# A helical minibinder against ribosomal protein bL33m

A loop valine, the second of an adjacent pair, stands out in this site on the large ribosomal subunit protein bL33m from Pterygota. One helix of an 85-residue minibinder rests against it, while another forms a hydrogen bond to its backbone. Nearby target strands mix hydrophobic and charged side chains.

Target sequence: MRLTNVLFKKVKSKRIMVVLESVVSGHQFNAFRERLADKLEVIRFDPYIQKESLYRERKRIRSA

Starting binder sequence: PSDREIVRMLVLATATLRGIVDALRRAGPMAEPIRRHYIRNTSVVLELINRRIAKVRADGGPPEDLRGLREARRISREILAALRQ

Here is the predicted structure of the unmutated complex.
């Protein structure tokens, strides 16, 4: 089991926080990704329309 | 998500926006901030549809995905025309 190794590894700050926004309602939530990864596209429940919606990255928030 | 999942969501987003805009137009004159909000959202969806059409064509994706995207594109353009009147 590798849980103890996770606790001892120093994670370099290579992740950024981004704002994801529903293409239908504009509902937003924050997520993290690797700085060099592709921009996020995710399918999540949108509480404003009460159904699943596509969320795309709106903007980058400075390092997490 | 896969191309098929993205296509499904863009089709759903377009149908949902059409329903919202149709309901708002039946309710009477639309306040300008509300009109701008839905012009923005629909313009983003149309942009995403156009990008996905290009990707699916480049990947040699199935014709049914392209048909769904093209129908969603037509509907998105109709929504924008209605909002801009």
């Amino acid at each position: 089991m590798r849980l103890t190794n996770v606790l001892f590894k120093k994670v370099k700050s290579k992740r950024i926080m981004v704002v994801l926004e529903s293409v239908v309602s504009g509902h937003q939530f924050n997520a993290f990704r690797e700085r060099l990864a592709d921009k996020l596209e995710v399918i999540r429940f949108d509480p404003y329309i009460q159904k699943e919606s596509l969320y795309r990255e709106r903007k980058r928030i400075r390092s997490a | 998500p896969s191309d098929r999942e993205i296509v499904r969501m863009l089709v759903l987003a377009t149908a949902t926006l059409r329903g919202i805009v149709d309901a708002l137009r039946r309710a009477g004159p639309m306040a300008e901030p509300i009109r701008r909000h839905y012009i923005r959202n629909t313009s983003v969806v149309l942009e995403l549809i156009n990008r996905r059409i290009a990707k699916v064509r480049a990947d040699g994706g199935p014709p049914e995905d392209l048909r769904g995207l093209r129908e969603a594109r037509r509907i998105s353009r109709e929504i924008l025309a209605a909002l801009r009147q």

All structures and changes in binding described here come from computation, not measurement. Residues belong to the binder unless assigned to the target.

## The first helix and its neighbours

Benchmarked against the starting design, the leucine 17 to glutamine variant ranks lower for predicted binding. Leu17 lies against target Val24, whereas glutamine hydrogen-bonds to the backbone of target Val23. Neither this bond nor a new salt bridge from Arg8 to target Glu52 seems to repay the lost hydrophobic contact.

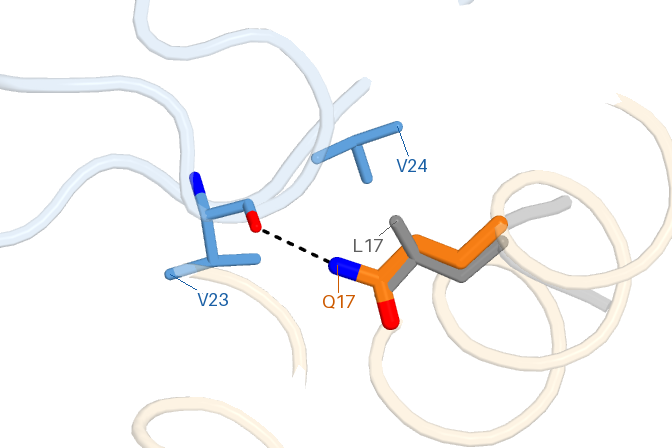
Leucine 17 (gray) to glutamine (orange), with target Val23 and Val24 in blue. Here and below, any dashes link polar atoms that lie close in one sampled model; only those that persist from model to model count as bonds in the text.

A variant combining alanine 13 to valine with histidine 37 to tyrosine is judged worse in modelled binding. Val13 meets target Val23 and Val24 more fully, and Tyr37, on the second helix, bonds to the backbone of target Ser25 and Gly26, but Leu12 leaves target Lys51. Added bulk at the loop may disturb the fit elsewhere.

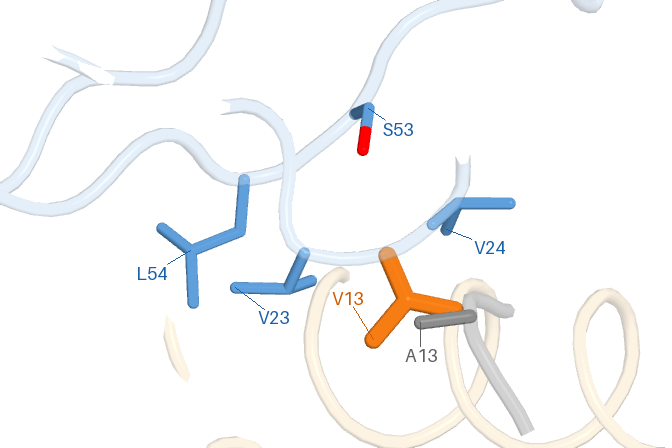
Alanine 13 to valine, with target Val23, Val24, Ser53 and Leu54.

The glycine 19 to glutamate variant shows essentially unchanged predicted binding. Glycine makes no lasting contact, and glutamate only grazes target Lys51, forming no salt bridge. The starting design is kept.

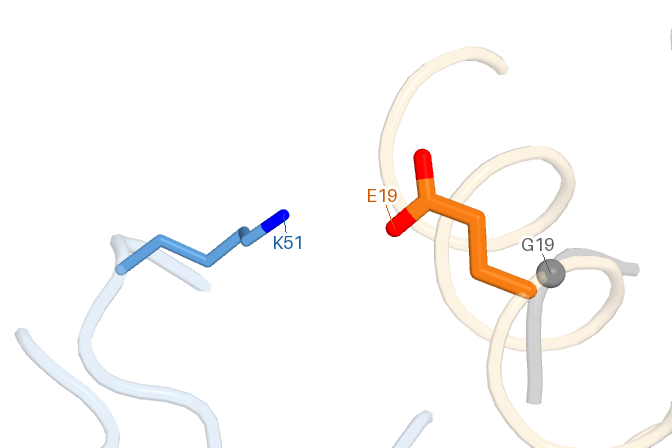
Glycine 19 to glutamate, with target Lys51.

Here isoleucine 6 to arginine is examined, and computed binding is diminished. Packing against target Leu54 gives way to a salt bridge with target Glu41, and Arg8 pairs with target Glu52. However, Pro1, Leu10 and Leu12 lose their packing against target Glu41, Leu54 and Lys51 respectively, which may outweigh the new charge pairs.

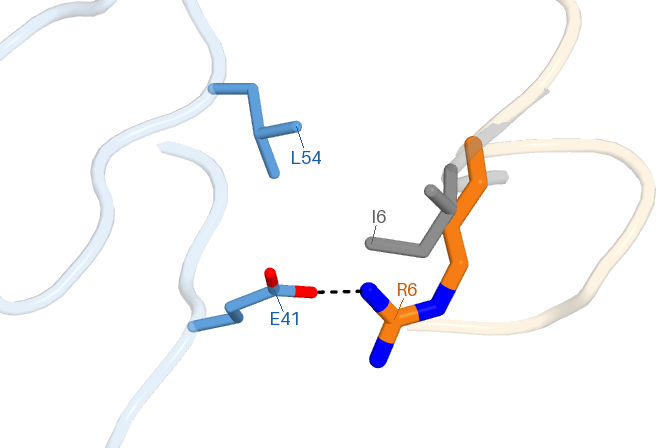
Isoleucine 6 to arginine, with target Glu41 and Leu54.

Where leucine 17 to tryptophan and arginine 52 to histidine are made together, predicted affinity falls steeply, and no reliable bound structure emerges. Tryptophan may be too large beside target Val24, and histidine is unlikely to preserve the salt bridge to target Glu41, but their effects cannot be separated.

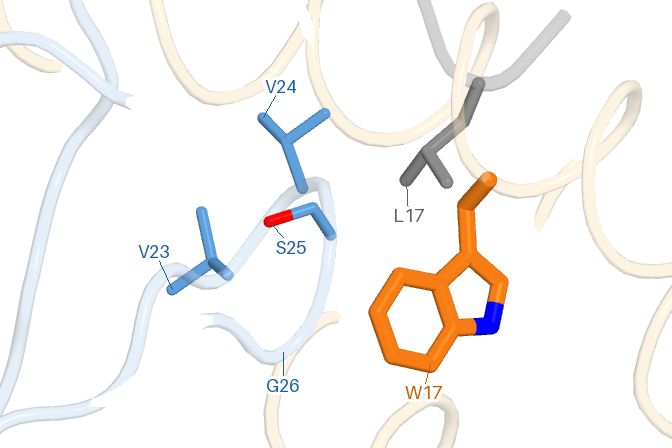
Leucine 17 to tryptophan, with target residues Val23 to Gly26.

## The target's strands and their charged residues

Compared with the starting design, still the best so far, methionine 9 to isoleucine with glutamate 71 to aspartate ranks higher for predicted binding. Ile9 retains methionine's contacts with target Ile43, Glu52 and Ser53 and adds target Leu54. Arg8 pairs with target Glu52, while Pro1 and Leu10 draw back from target Glu41 and Leu54. A branched side chain plausibly suits this strand surface, and position 71 makes no steady contact, although neither substitution is tested alone. Both are carried forward.

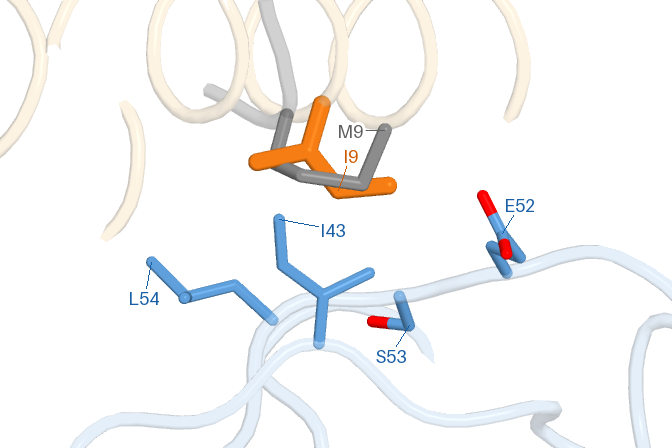
Methionine 9 to isoleucine, with target Ile43, Glu52, Ser53 and Leu54.

The leucine 10 to tryptophan variant is assessed against this new design, and its modelled binding is far worse. Leu10 now only brushes target Leu54, yet with tryptophan the binder cannot be placed with confidence. A light contact apparently does not imply room for a large ring.

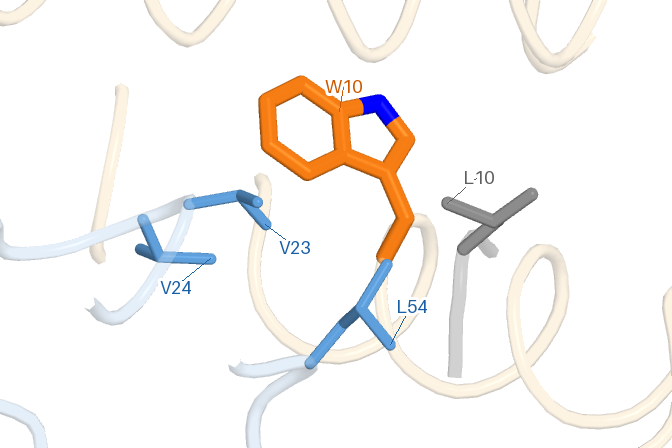
Leucine 10 to tryptophan, with target Val23, Val24 and Leu54.

The variant pairing arginine 8 to asparagine with asparagine 41 to valine shows much poorer predicted binding. Its bound arrangement is uncertain. The substitutions remove the charge that pairs with target Glu52 and the amide suited to bonding with the backbone of target Val24, and either loss could matter.

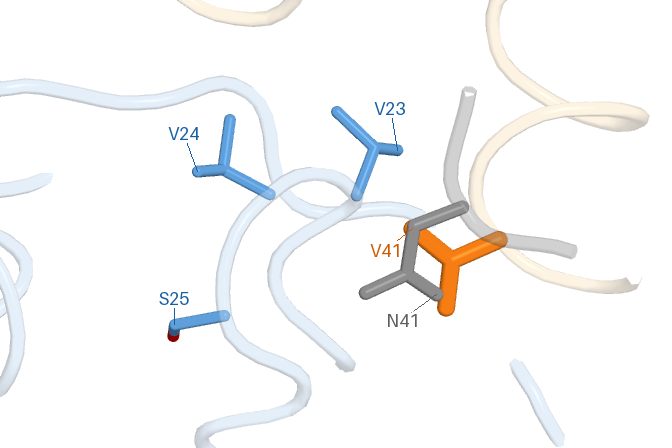
Asparagine 41 to valine, with target Val23, Val24 and Ser25.

Here isoleucine 6 to arginine is examined with valine 44 to threonine, and computed binding is enhanced. Arg6 bridges to target Glu41, and His37 gains a hydrogen bond to the backbone of target Ser25. Thr44, like valine, only skims target Val23 and Arg56. Arginine may cost less than before because Ile6 has little packing left to lose in this design, though threonine could also contribute. Both substitutions are retained.

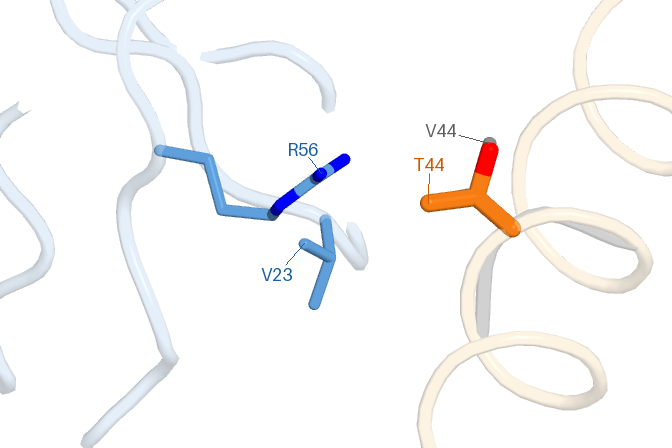
Valine 44 to threonine, with target Val23 and Arg56.

Where arginine 40 to asparagine accompanies leucine 48 to glutamate, expected affinity drops sharply, leaving no dependable model of the complex. In the best design so far, Arg40 pairs with target Glu21, despite the nearby positive charge of target Arg58, and Leu48 rests on target Arg56. An opposite charge beside that arginine apparently cannot make up for the combined loss on the second helix.

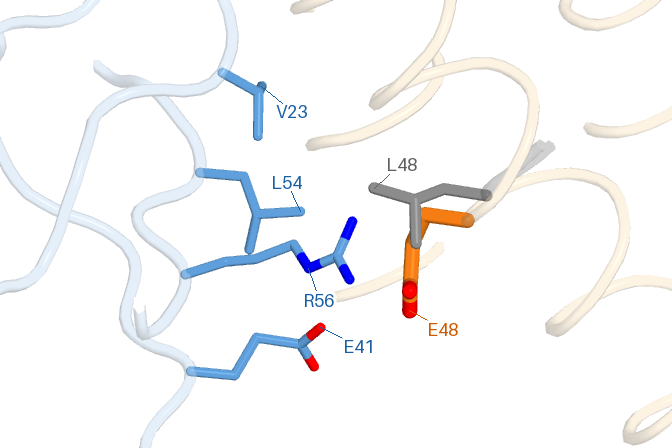
Leucine 48 to glutamate, with target Val23, Glu41, Leu54 and Arg56.

## The valine loop and the binder's periphery

Benchmarked against the best design so far, histidine 37 to lysine ranks higher for predicted binding and is adopted. Both residues hydrogen-bond to the backbone of target Ser25, so the contacts do not explain the gain. Lysine's flexible, charged side chain may make that bond more readily.

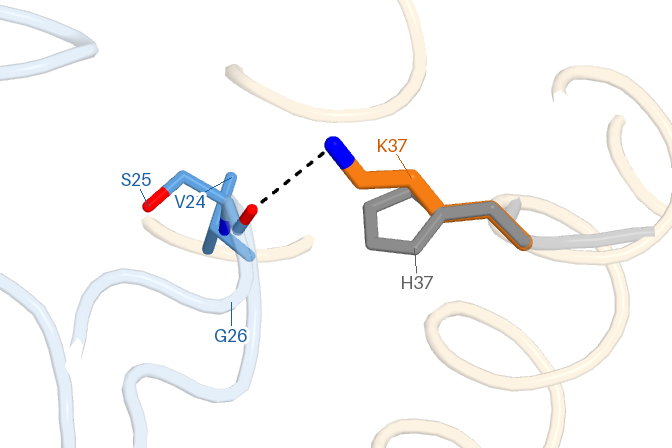
Histidine 37 to lysine, with target Val24, Ser25 and Gly26.

A variant with leucine 12 to phenylalanine and alanine 13 to proline is judged far worse in modelled binding. Leu12 leans on target Glu52, with Ala13 close to the target's valine pair, but the placement of their replacements is unresolved. Proline probably disrupts the first helix, and phenylalanine may add crowding.

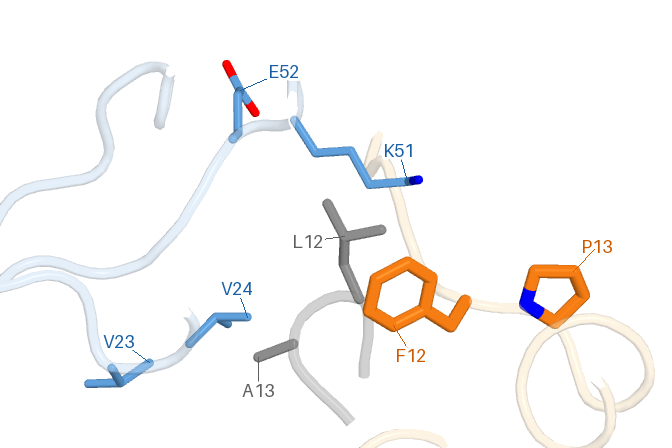
Leucine 12 to phenylalanine and alanine 13 to proline, overlaid on the earlier design's pose, with target Val23, Val24, Lys51 and Glu52.

The glutamate 64 to alanine variant shows about the same predicted binding and is not kept. Neither side chain steadily engages the target from this position on the third helix.

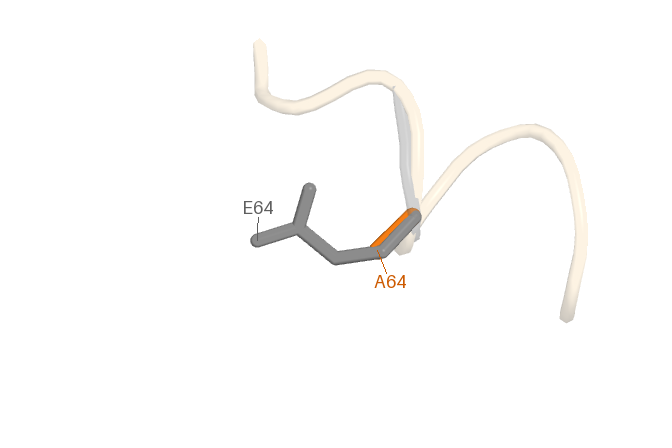
Glutamate 64 to alanine, with no target residue near enough to draw.

Here arginine 8 to asparagine is examined with valine 45 to phenylalanine, and computed binding is greatly diminished. No trustworthy bound structure is obtained. Asparagine cannot keep the salt bridge to target Glu52, and a ring may not fit where Val45 meets target Val23. The share of each is unknown.

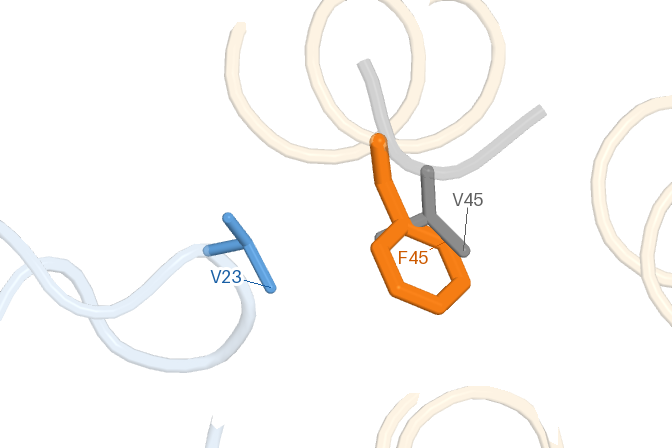
Valine 45 to phenylalanine, with target Val23.

Where lysine 37 to histidine is made with asparagine 50 to aspartate, predicted affinity declines. His37 stays near target Val24 and Ser25 without the backbone hydrogen bond, while position 50 makes no stable contact in either form. This agrees with the earlier preference for lysine, although the added negative charge may also matter.

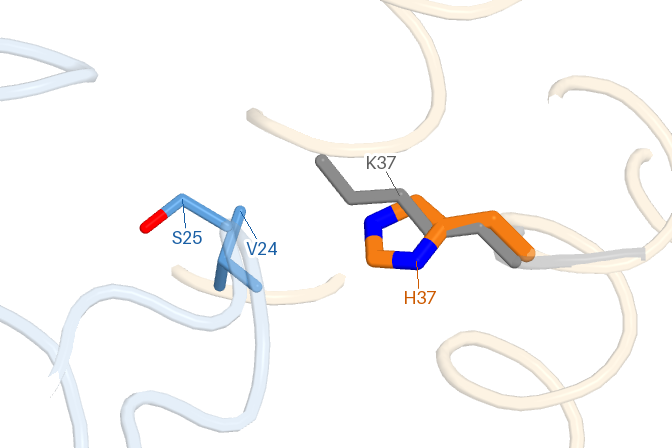
Lysine 37 to histidine, with target Val24 and Ser25.

## Aliphatic side chains across the binding face

Set against the best design so far, the leucine 48 to valine variant ranks far lower for predicted binding. Valine still meets target Arg56 and adds target Leu54, Thr44 settles against target Val23 and Arg56, and Glu47 pairs with that arginine. Meanwhile, Arg6 loses its bridge to target Glu41 and Leu12 leaves target Glu52. The shorter side chain may draw the second helix inward at the expense of the first.

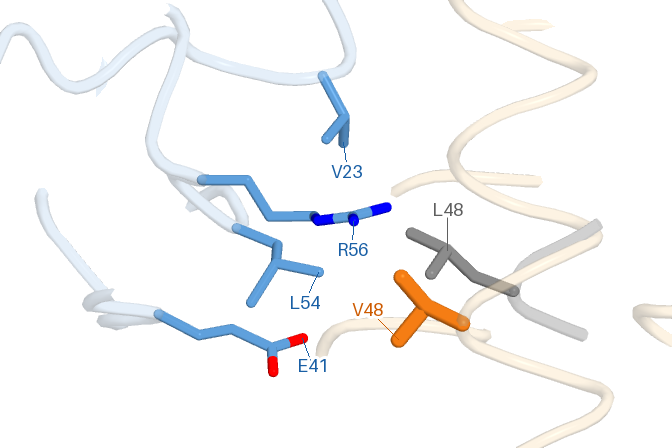
Leucine 48 to valine, with target Val23, Glu41, Leu54 and Arg56.

The isoleucine 20 to tryptophan variant is judged much worse in modelled binding. Ile20 lightly touches target Val24 and Ile49, whereas tryptophan lies more fully against target Ile49. That contact does not account for the loss, though the ring may be hard to accommodate on the first helix.

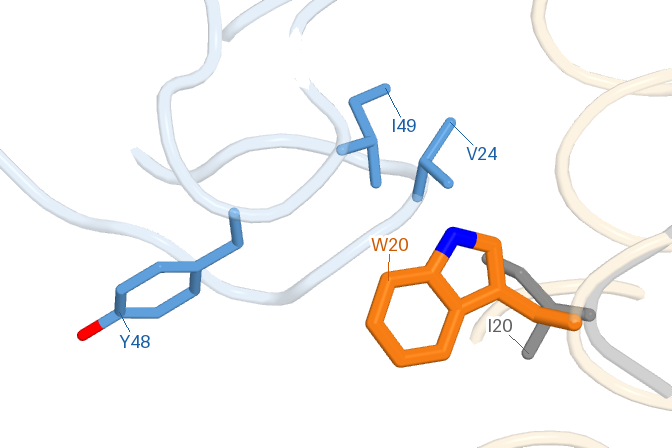
Isoleucine 20 to tryptophan, with target Val24, Tyr48 and Ile49.

The variant combining isoleucine 9 to methionine with aspartate 71 to glutamate shows poorer predicted binding. Met9 keeps target Ile43, Glu52 and Ser53 but gives up target Leu54, and Leu12 withdraws from target Glu52. Position 71 again has no lasting contact, so position 9 is the likelier cause, though the two remain unseparated.

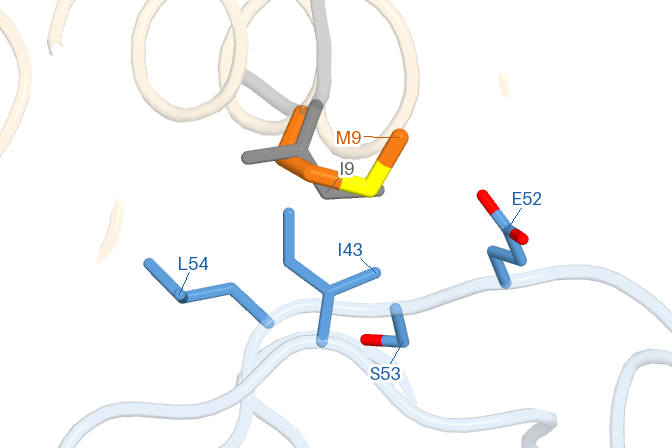
Isoleucine 9 to methionine, with target Ile43, Glu52, Ser53 and Leu54.

Here leucine 17 to proline is examined with leucine 48 to valine, and computed binding is severely reduced. The two leucines rest on target Val24 and Arg56 respectively, and without them the complex cannot be modelled reliably. Valine 48 is already costly alone, and proline probably distorts the first helix as well.

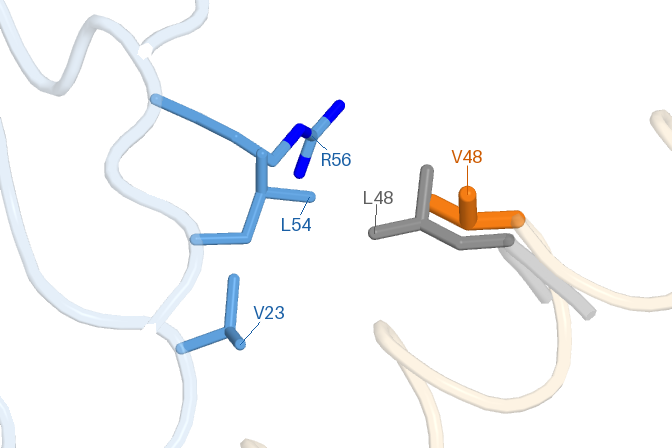
Leucine 48 to valine, overlaid on the earlier design's pose, with target Val23, Leu54 and Arg56.

## The interface as a whole

The best design overall carries isoleucine 6 to arginine, methionine 9 to isoleucine, histidine 37 to lysine, valine 44 to threonine and glutamate 71 to aspartate. Its predicted binding is far better than that of the starting design, and its interface is modelled with confidence.

Final binder sequence: PSDRERVRILVLATATLRGIVDALRRAGPMAEPIRRKYIRNTSTVLELINRRIAKVRADGGPPEDLRGLRDARRISREILAALRQ

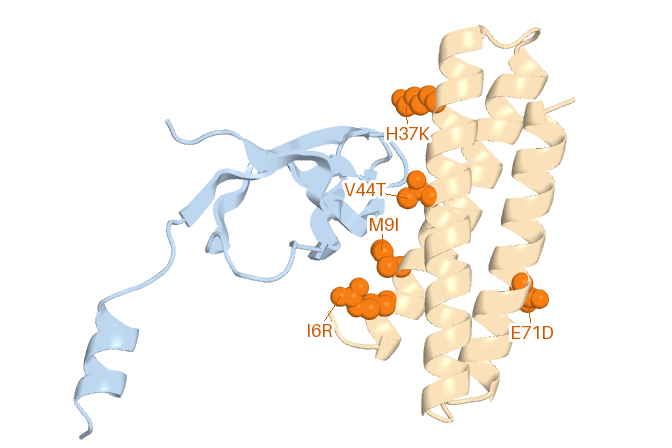
The final complex, with the target in pale blue, the binder in pale orange and side chains that differ from the start as orange spheres.

The predictions favor a central band of moderately sized side chains: Ile9 across target Ile43 and Glu52 to Leu54, Thr16 and Leu17 on target Val24, Val45 on target Val23, and Leu48 on target Arg56. Around it, they favor hydrogen-bond donors for the target's loop backbone, namely Lys37 and Asn41. Arginines at positions 6, 8 and 40 complement target Glu41, Glu52 and Glu21, although Arg6 is favored only in the company of Ile9, Thr44 and Asp71.

The predictions disfavor tryptophan at positions 10 and 20, polar glutamine at 17 and the shorter valine at 48. Combined substitutions also caution against proline within the first helix and further aromatic rings on the binding face. Added contacts do not ensure better predicted binding, and this target appears to suit side chains that let both helices stay seated at once.